Designing a minibinder for a DUF1127 protein

The target is a DUF1127 domain-containing protein from Paracoccaceae, or possibly one domain of it. Its site is mostly helical and mixes hydrophobic side chains with acidic ones.

Target sequence: MTIVTDFNVTTPSFGAALTARWTALREQMAKRALYRKTLSELQCLTGRELADLGIHRSAIRGIAYEAAFGE

Starting binder, 76 residues: SKAERRRARRIPKNLRAAYVVGVKKSEARLARLLAKAEKEGASPEILAKIAKVKRRIRDSKAFIAKLEKKIEELGA

The binder meets the site with two helices. Each mutant is made from, and compared with, the working design, meaning the best so far. All structures and outcomes come from computer prediction, and none is measured at the bench.

What happens when binder arginine 7 changes to serine and phenylalanine 63 to leucine?

Result: The mutant is far less likely to bind, by the model. Binder Arg7, in the first helix, starts out touching target Leu45 and forming a salt bridge with Glu49, while Phe63, in the second, rests on target Ile63. The mutant cannot be placed reliably, and either change could be responsible.

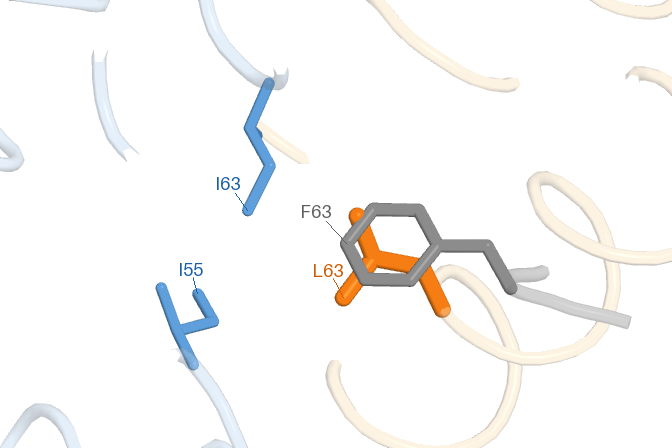
Phenylalanine 63 to leucine, old side chain gray and new orange, with target Ile55 and Ile63 in blue. The close-ups each come from a single predicted structure, whose polar contacts are dashed; a bond that most other predictions lack is treated as absent in the text.

What about changing binder glycine 22 to glutamine and lysine 70 to arginine?

Result: The pair comes out ahead in the prediction and is kept. Gly22 only grazes the target, whereas Gln22 lies against target Ala67 and Gly70 and hydrogen-bonds to the Ala67 backbone. Arg70 stays against target Asp52 and Leu53, trading lysine's backbone hydrogen bond for a salt bridge with Asp52. Either gain may help, although binder Lys25 loses touch with target Glu71.

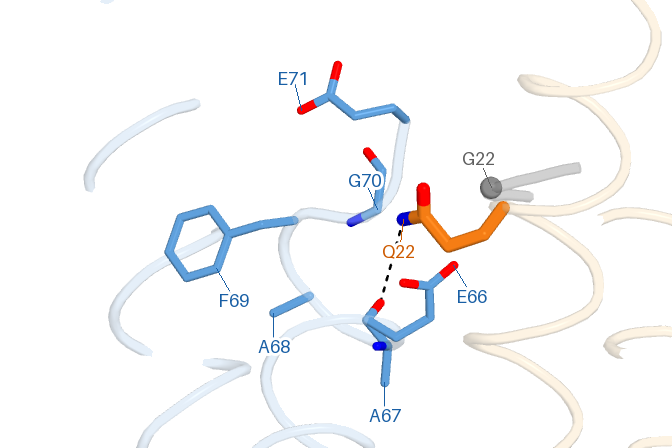
Glycine 22 to glutamine, with target Glu66 through Glu71.

How does the binder fare with arginine 56 changed to lysine and lysine 66 to glutamine?

Result: By the model, it is more likely to bind, and it becomes the working design. Lys56 retains the salt bridge to target Glu66 and leans on Gly70 instead of Glu71. Gln66 hydrogen-bonds to the backbone of target Leu53, which lysine only brushed. Together they may seat the second helix better.

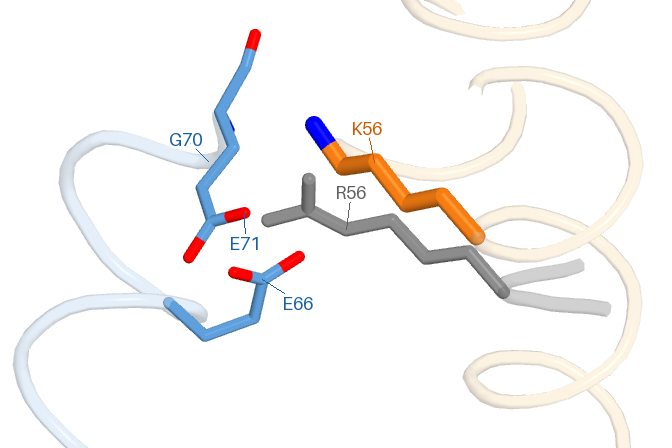
Arginine 56 to lysine, with target Glu66, Gly70 and Glu71.

What does changing binder arginine 7 to leucine do?

Result: This mutant falls far behind in the prediction. No reliable complex emerges. Leucine cannot form arginine's salt bridge with target Glu49, which may contribute to the drop.

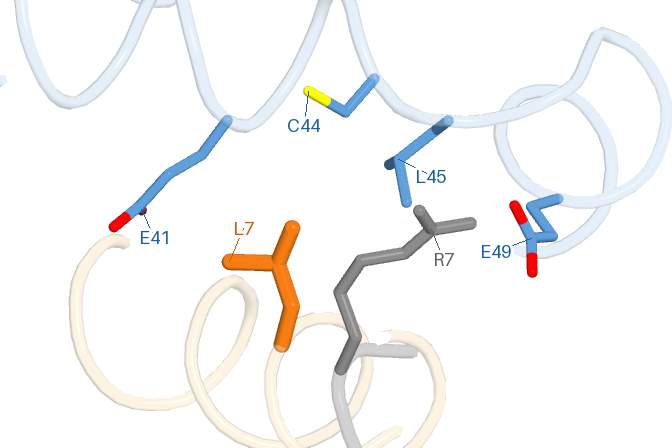
Arginine 7 to leucine, with target Glu41, Cys44, Leu45 and Glu49.

What if binder proline 12 changes to isoleucine?

Result: The model finds binding more likely, so Ile12 is carried forward. Both residues contact target Leu53, and binder Asn14 now hydrogen-bonds to target Glu41. Proline lacks the backbone NH used in helical hydrogen bonds, so replacing it may let the first helix settle while preserving a hydrophobic contact.

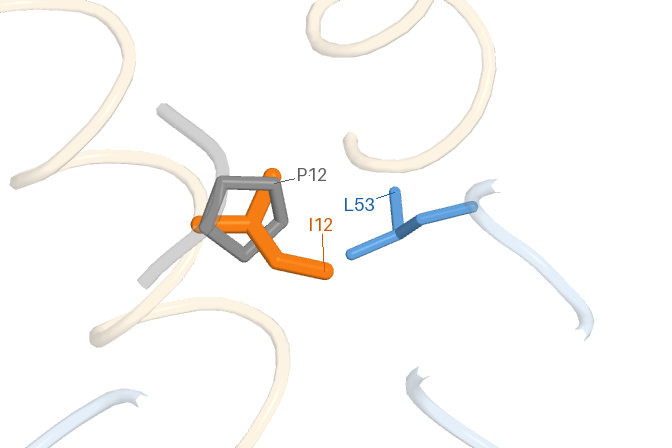
Proline 12 to isoleucine, beside target Leu53.

What follows from changing binder asparagine 14 to lysine and alanine 18 to valine?

Result: Binding becomes far less likely, by the model. Asn14 bonds to target Glu41 and Ala18 sits against target Ala67, but the mutant has no dependable placement. Branched valine may crowd that spot, or lysine may suit position 14 poorly.

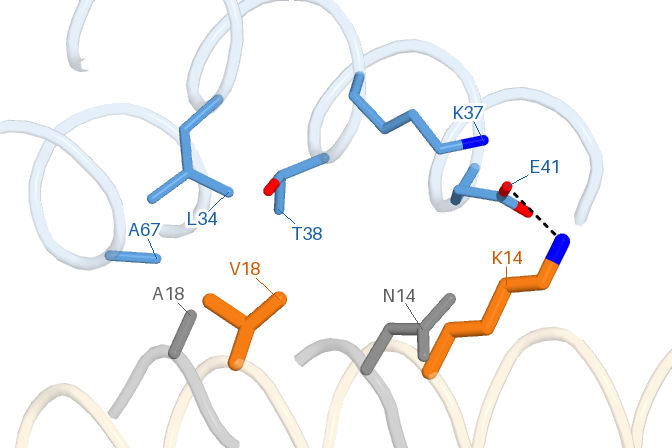
Alanine 18 to valine and asparagine 14 to lysine, with target Leu34, Lys37, Thr38, Glu41 and Ala67.

How about changing binder arginine 7 to isoleucine and glutamine 66 to isoleucine?

Result: The prediction is about level, and the working design stays. Ile7 gives up arginine's links to target Glu49 and the Cys44 backbone, while Ile66 replaces a hydrogen bond to target Leu53 with nonpolar contact. The Glu49 salt bridge therefore seems dispensable here. Ile66 may compensate, but the contacts do not settle why leucine at position 7 fares so differently.

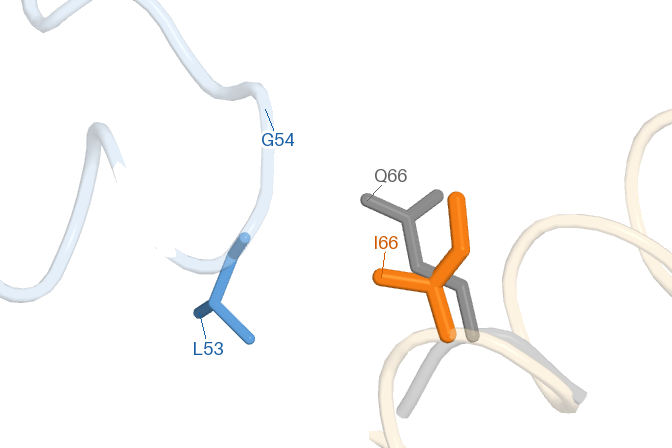
Glutamine 66 to isoleucine, with target Leu53 and Gly54.

What is the effect of changing binder serine 60 to alanine?

Result: The mutant is about as likely to bind, by the model, and is not kept. Ser60, in the second helix, only skims target Glu66, and alanine makes no lasting contact, so there seems little to lose.

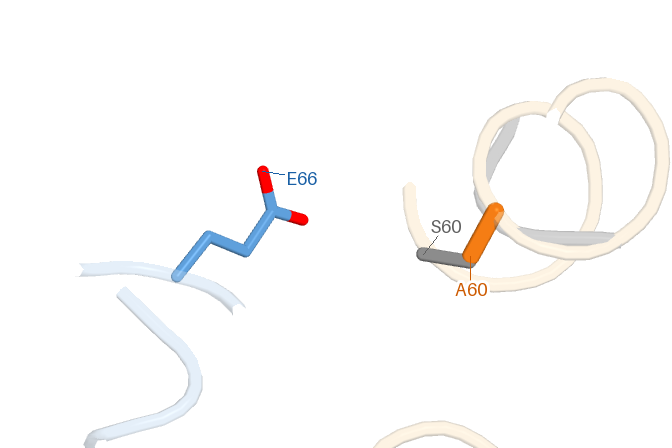
Serine 60 to alanine, with target Glu66.

What if binder tyrosine 19 changes to isoleucine and leucine 67 to methionine?

Result: The prediction puts this pair far behind. Tyr19 spans target Ile63, Glu66 and Ala67, whereas Ile19 meets target Glu41 as the binder shifts, and binder Phe63 leaves target Ile63. Position 67 has little contact before or after, making the lost ring the likelier cause, though it is not tested alone.

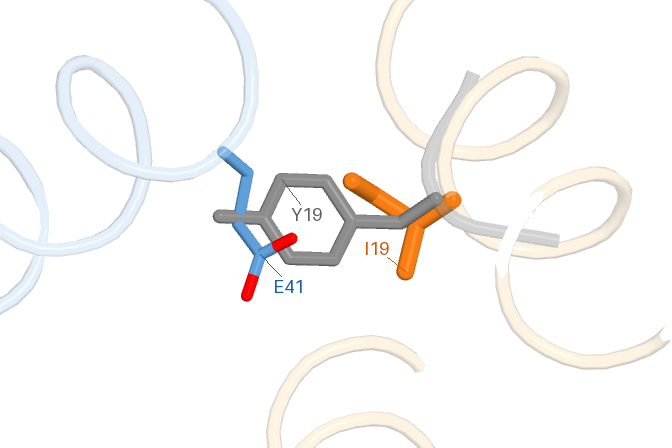
Tyrosine 19 to isoleucine, with target Glu41 and the old binder overlaid on the new placement.

What does changing binder serine 60 to lysine do?

Result: It roughly ties in the prediction, so serine stays. Lys60 reaches target Glu66 to form a salt bridge, and binder Tyr19 gains a hydrogen bond to the target Ile63 backbone. These bring no clear benefit, perhaps because pairing charges costs them favorable contact with water.

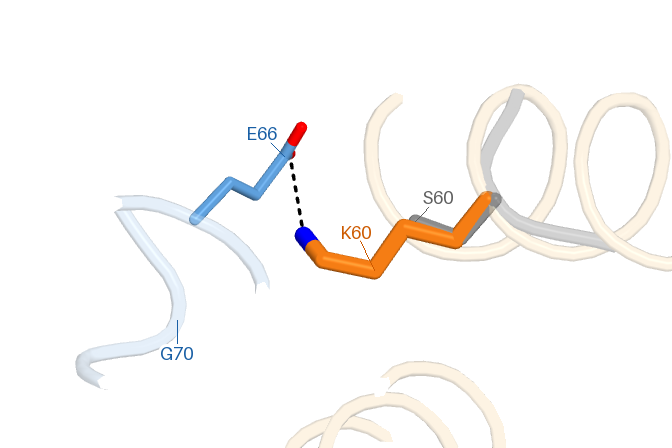
Serine 60 to lysine, with target Glu66 and Gly70.

What about changing binder asparagine 14 to histidine and leucine 34 to glutamate?

Result: The modelled likelihood of binding hardly moves, and neither change is kept. His14 preserves the hydrogen bond to target Glu41 and also rests against it, apparently filling asparagine's role. Binder position 34 has no stable target contact either way.

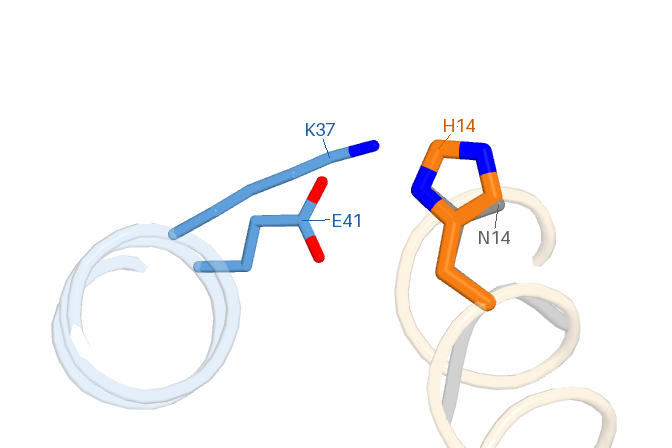
Asparagine 14 to histidine, with target Lys37 and Glu41.

What happens when binder lysine 2 changes to proline along with asparagine 14 to histidine?

Result: This mutant also draws about level in the prediction and is set aside. His14 again bonds to target Glu41. Position 2 stays off the interface, and proline is often tolerated near the start of a helix.

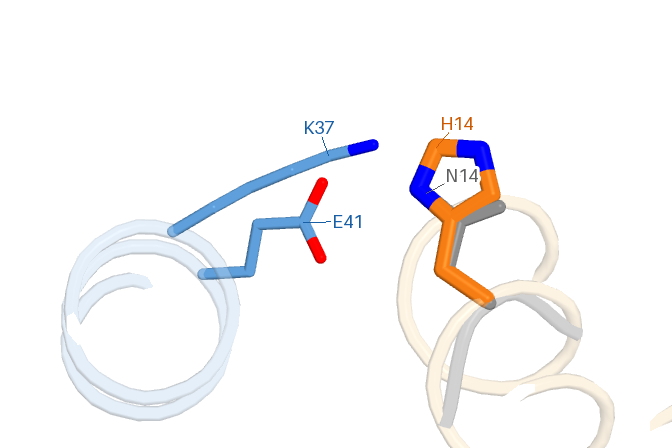
Asparagine 14 to histidine, shown beside target Lys37 and Glu41.

How does the binder fare with asparagine 14 changed to histidine and glutamine 22 to arginine?

Result: By the model, it is far less likely to bind. It docks differently, with His14 on target Leu53 and Arg22 just brushing target Glu41, so glutamine's hold on target Ala67 and Gly70 is gone. Since His14 is tolerated in the earlier pairs, suspicion falls on Arg22.

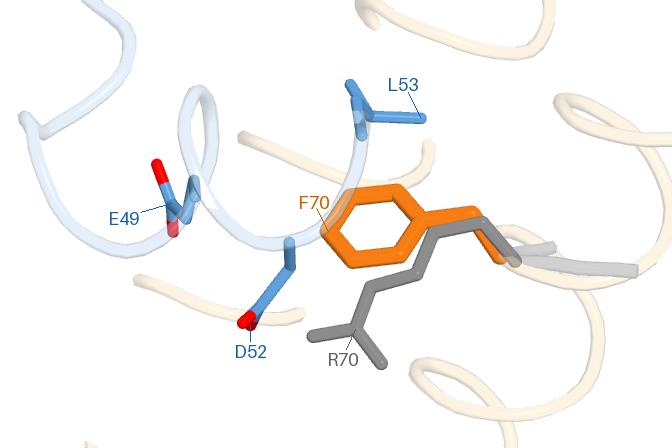
Arginine 70 to phenylalanine belongs to the following mutant, shown with target Glu49, Asp52 and Leu53.



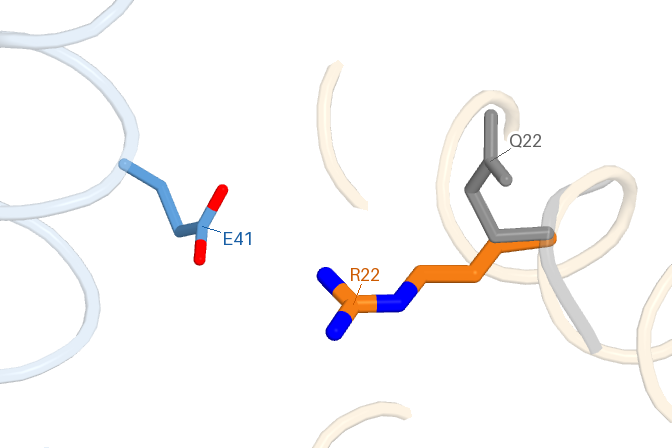
Glutamine 22 to arginine, with target Glu41 and the old binder overlaid on the new placement.

Correction of order: the mutant below precedes the Arg22 pair, and both start from the same working design. What if binder lysine 56 changes to serine and arginine 70 to phenylalanine?

Result: The pair lands far behind in the prediction. Ser56 hydrogen-bonds to target Glu71 in place of lysine's bond to the Gly70 backbone. Phe70 touches target Glu49, Asp52 and Leu53 but loses the Asp52 salt bridge. Removing positive charge near acidic residues may hurt at either position.

What does changing binder leucine 15 to phenylalanine do?

Result: The model makes binding far less likely. Leu15 sits on target Ile63, while the larger ring also reaches Thr38, Leu42 and Ala67. Binder Ile11 and Gln22 gain contacts too, but binder Phe63 loses target Ile63. The added bulk may disturb how the two helices share this hydrophobic patch.

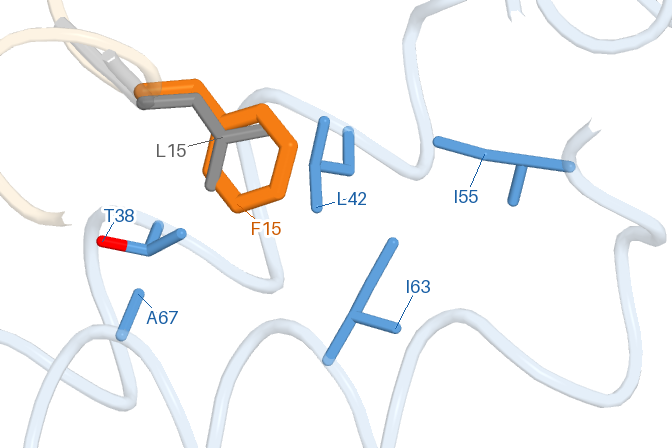
Leucine 15 to phenylalanine, with target Thr38, Leu42, Ile55, Ile63 and Ala67.

What about changing binder phenylalanine 63 to methionine and arginine 70 to leucine?

Result: This mutant trails far behind in the prediction. It cannot be docked with confidence. It lacks both the ring that covers target Ile55 and Ile63 and the charge that pairs with target Asp52, and either loss could matter.

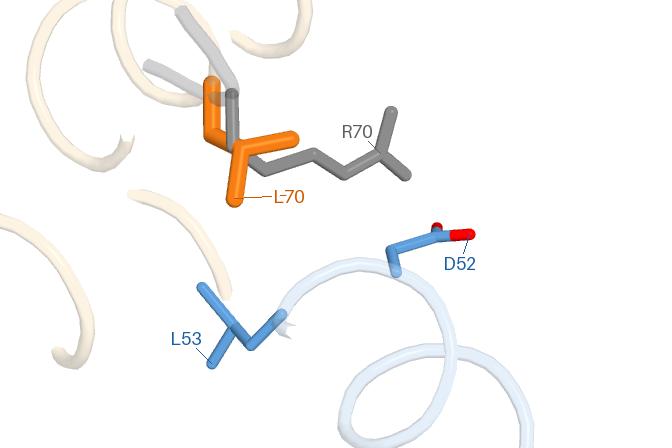
Arginine 70 to leucine, with target Asp52 and Leu53.

The best design carries Ile12, Gln22, Lys56, Gln66 and Arg70. It comes out far ahead of the start in the prediction, with a confidently modelled interface.

Final binder: SKAERRRARRIIKNLRAAYVVQVKKSEARLARLLAKAEKEGASPEILAKIAKVKRKIRDSKAFIAQLEKRIEELGA

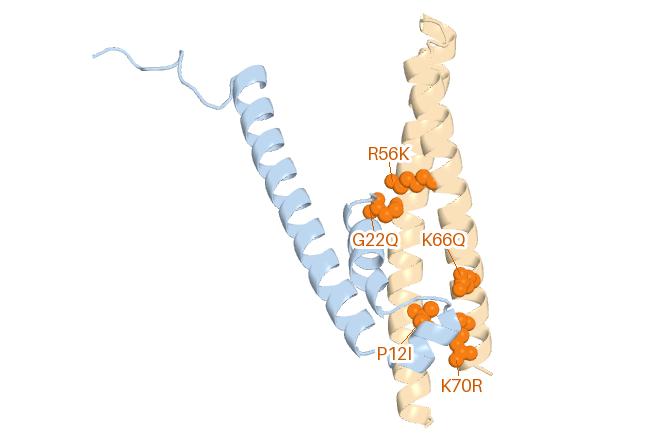
The final complex, target pale blue and binder pale orange, with side chains that differ from the start as orange spheres.

The predictions favor a fitted hydrophobic center: binder Ile11 and Ile12 against target Leu45 and Leu53, Leu15 on target Ile63, a small Ala18 facing target Ala67, and aromatic Tyr19 and Phe63 around target Ile63. Nearby, they favor neutral hydrogen bonders: asparagine or histidine at binder position 14 for target Glu41, and glutamine at 22 and 66 for the target backbone, although Ile66 is tolerated alongside Ile7. Arginine at binder positions 7 and 70 suits target Glu49 and Asp52.

They argue against leucine at 7 and phenylalanine at 15. Paired changes also caution, less directly, against losing the rings at 19 and 63, putting arginine at 22, combining Lys14 with Val18, or making position 70 hydrophobic.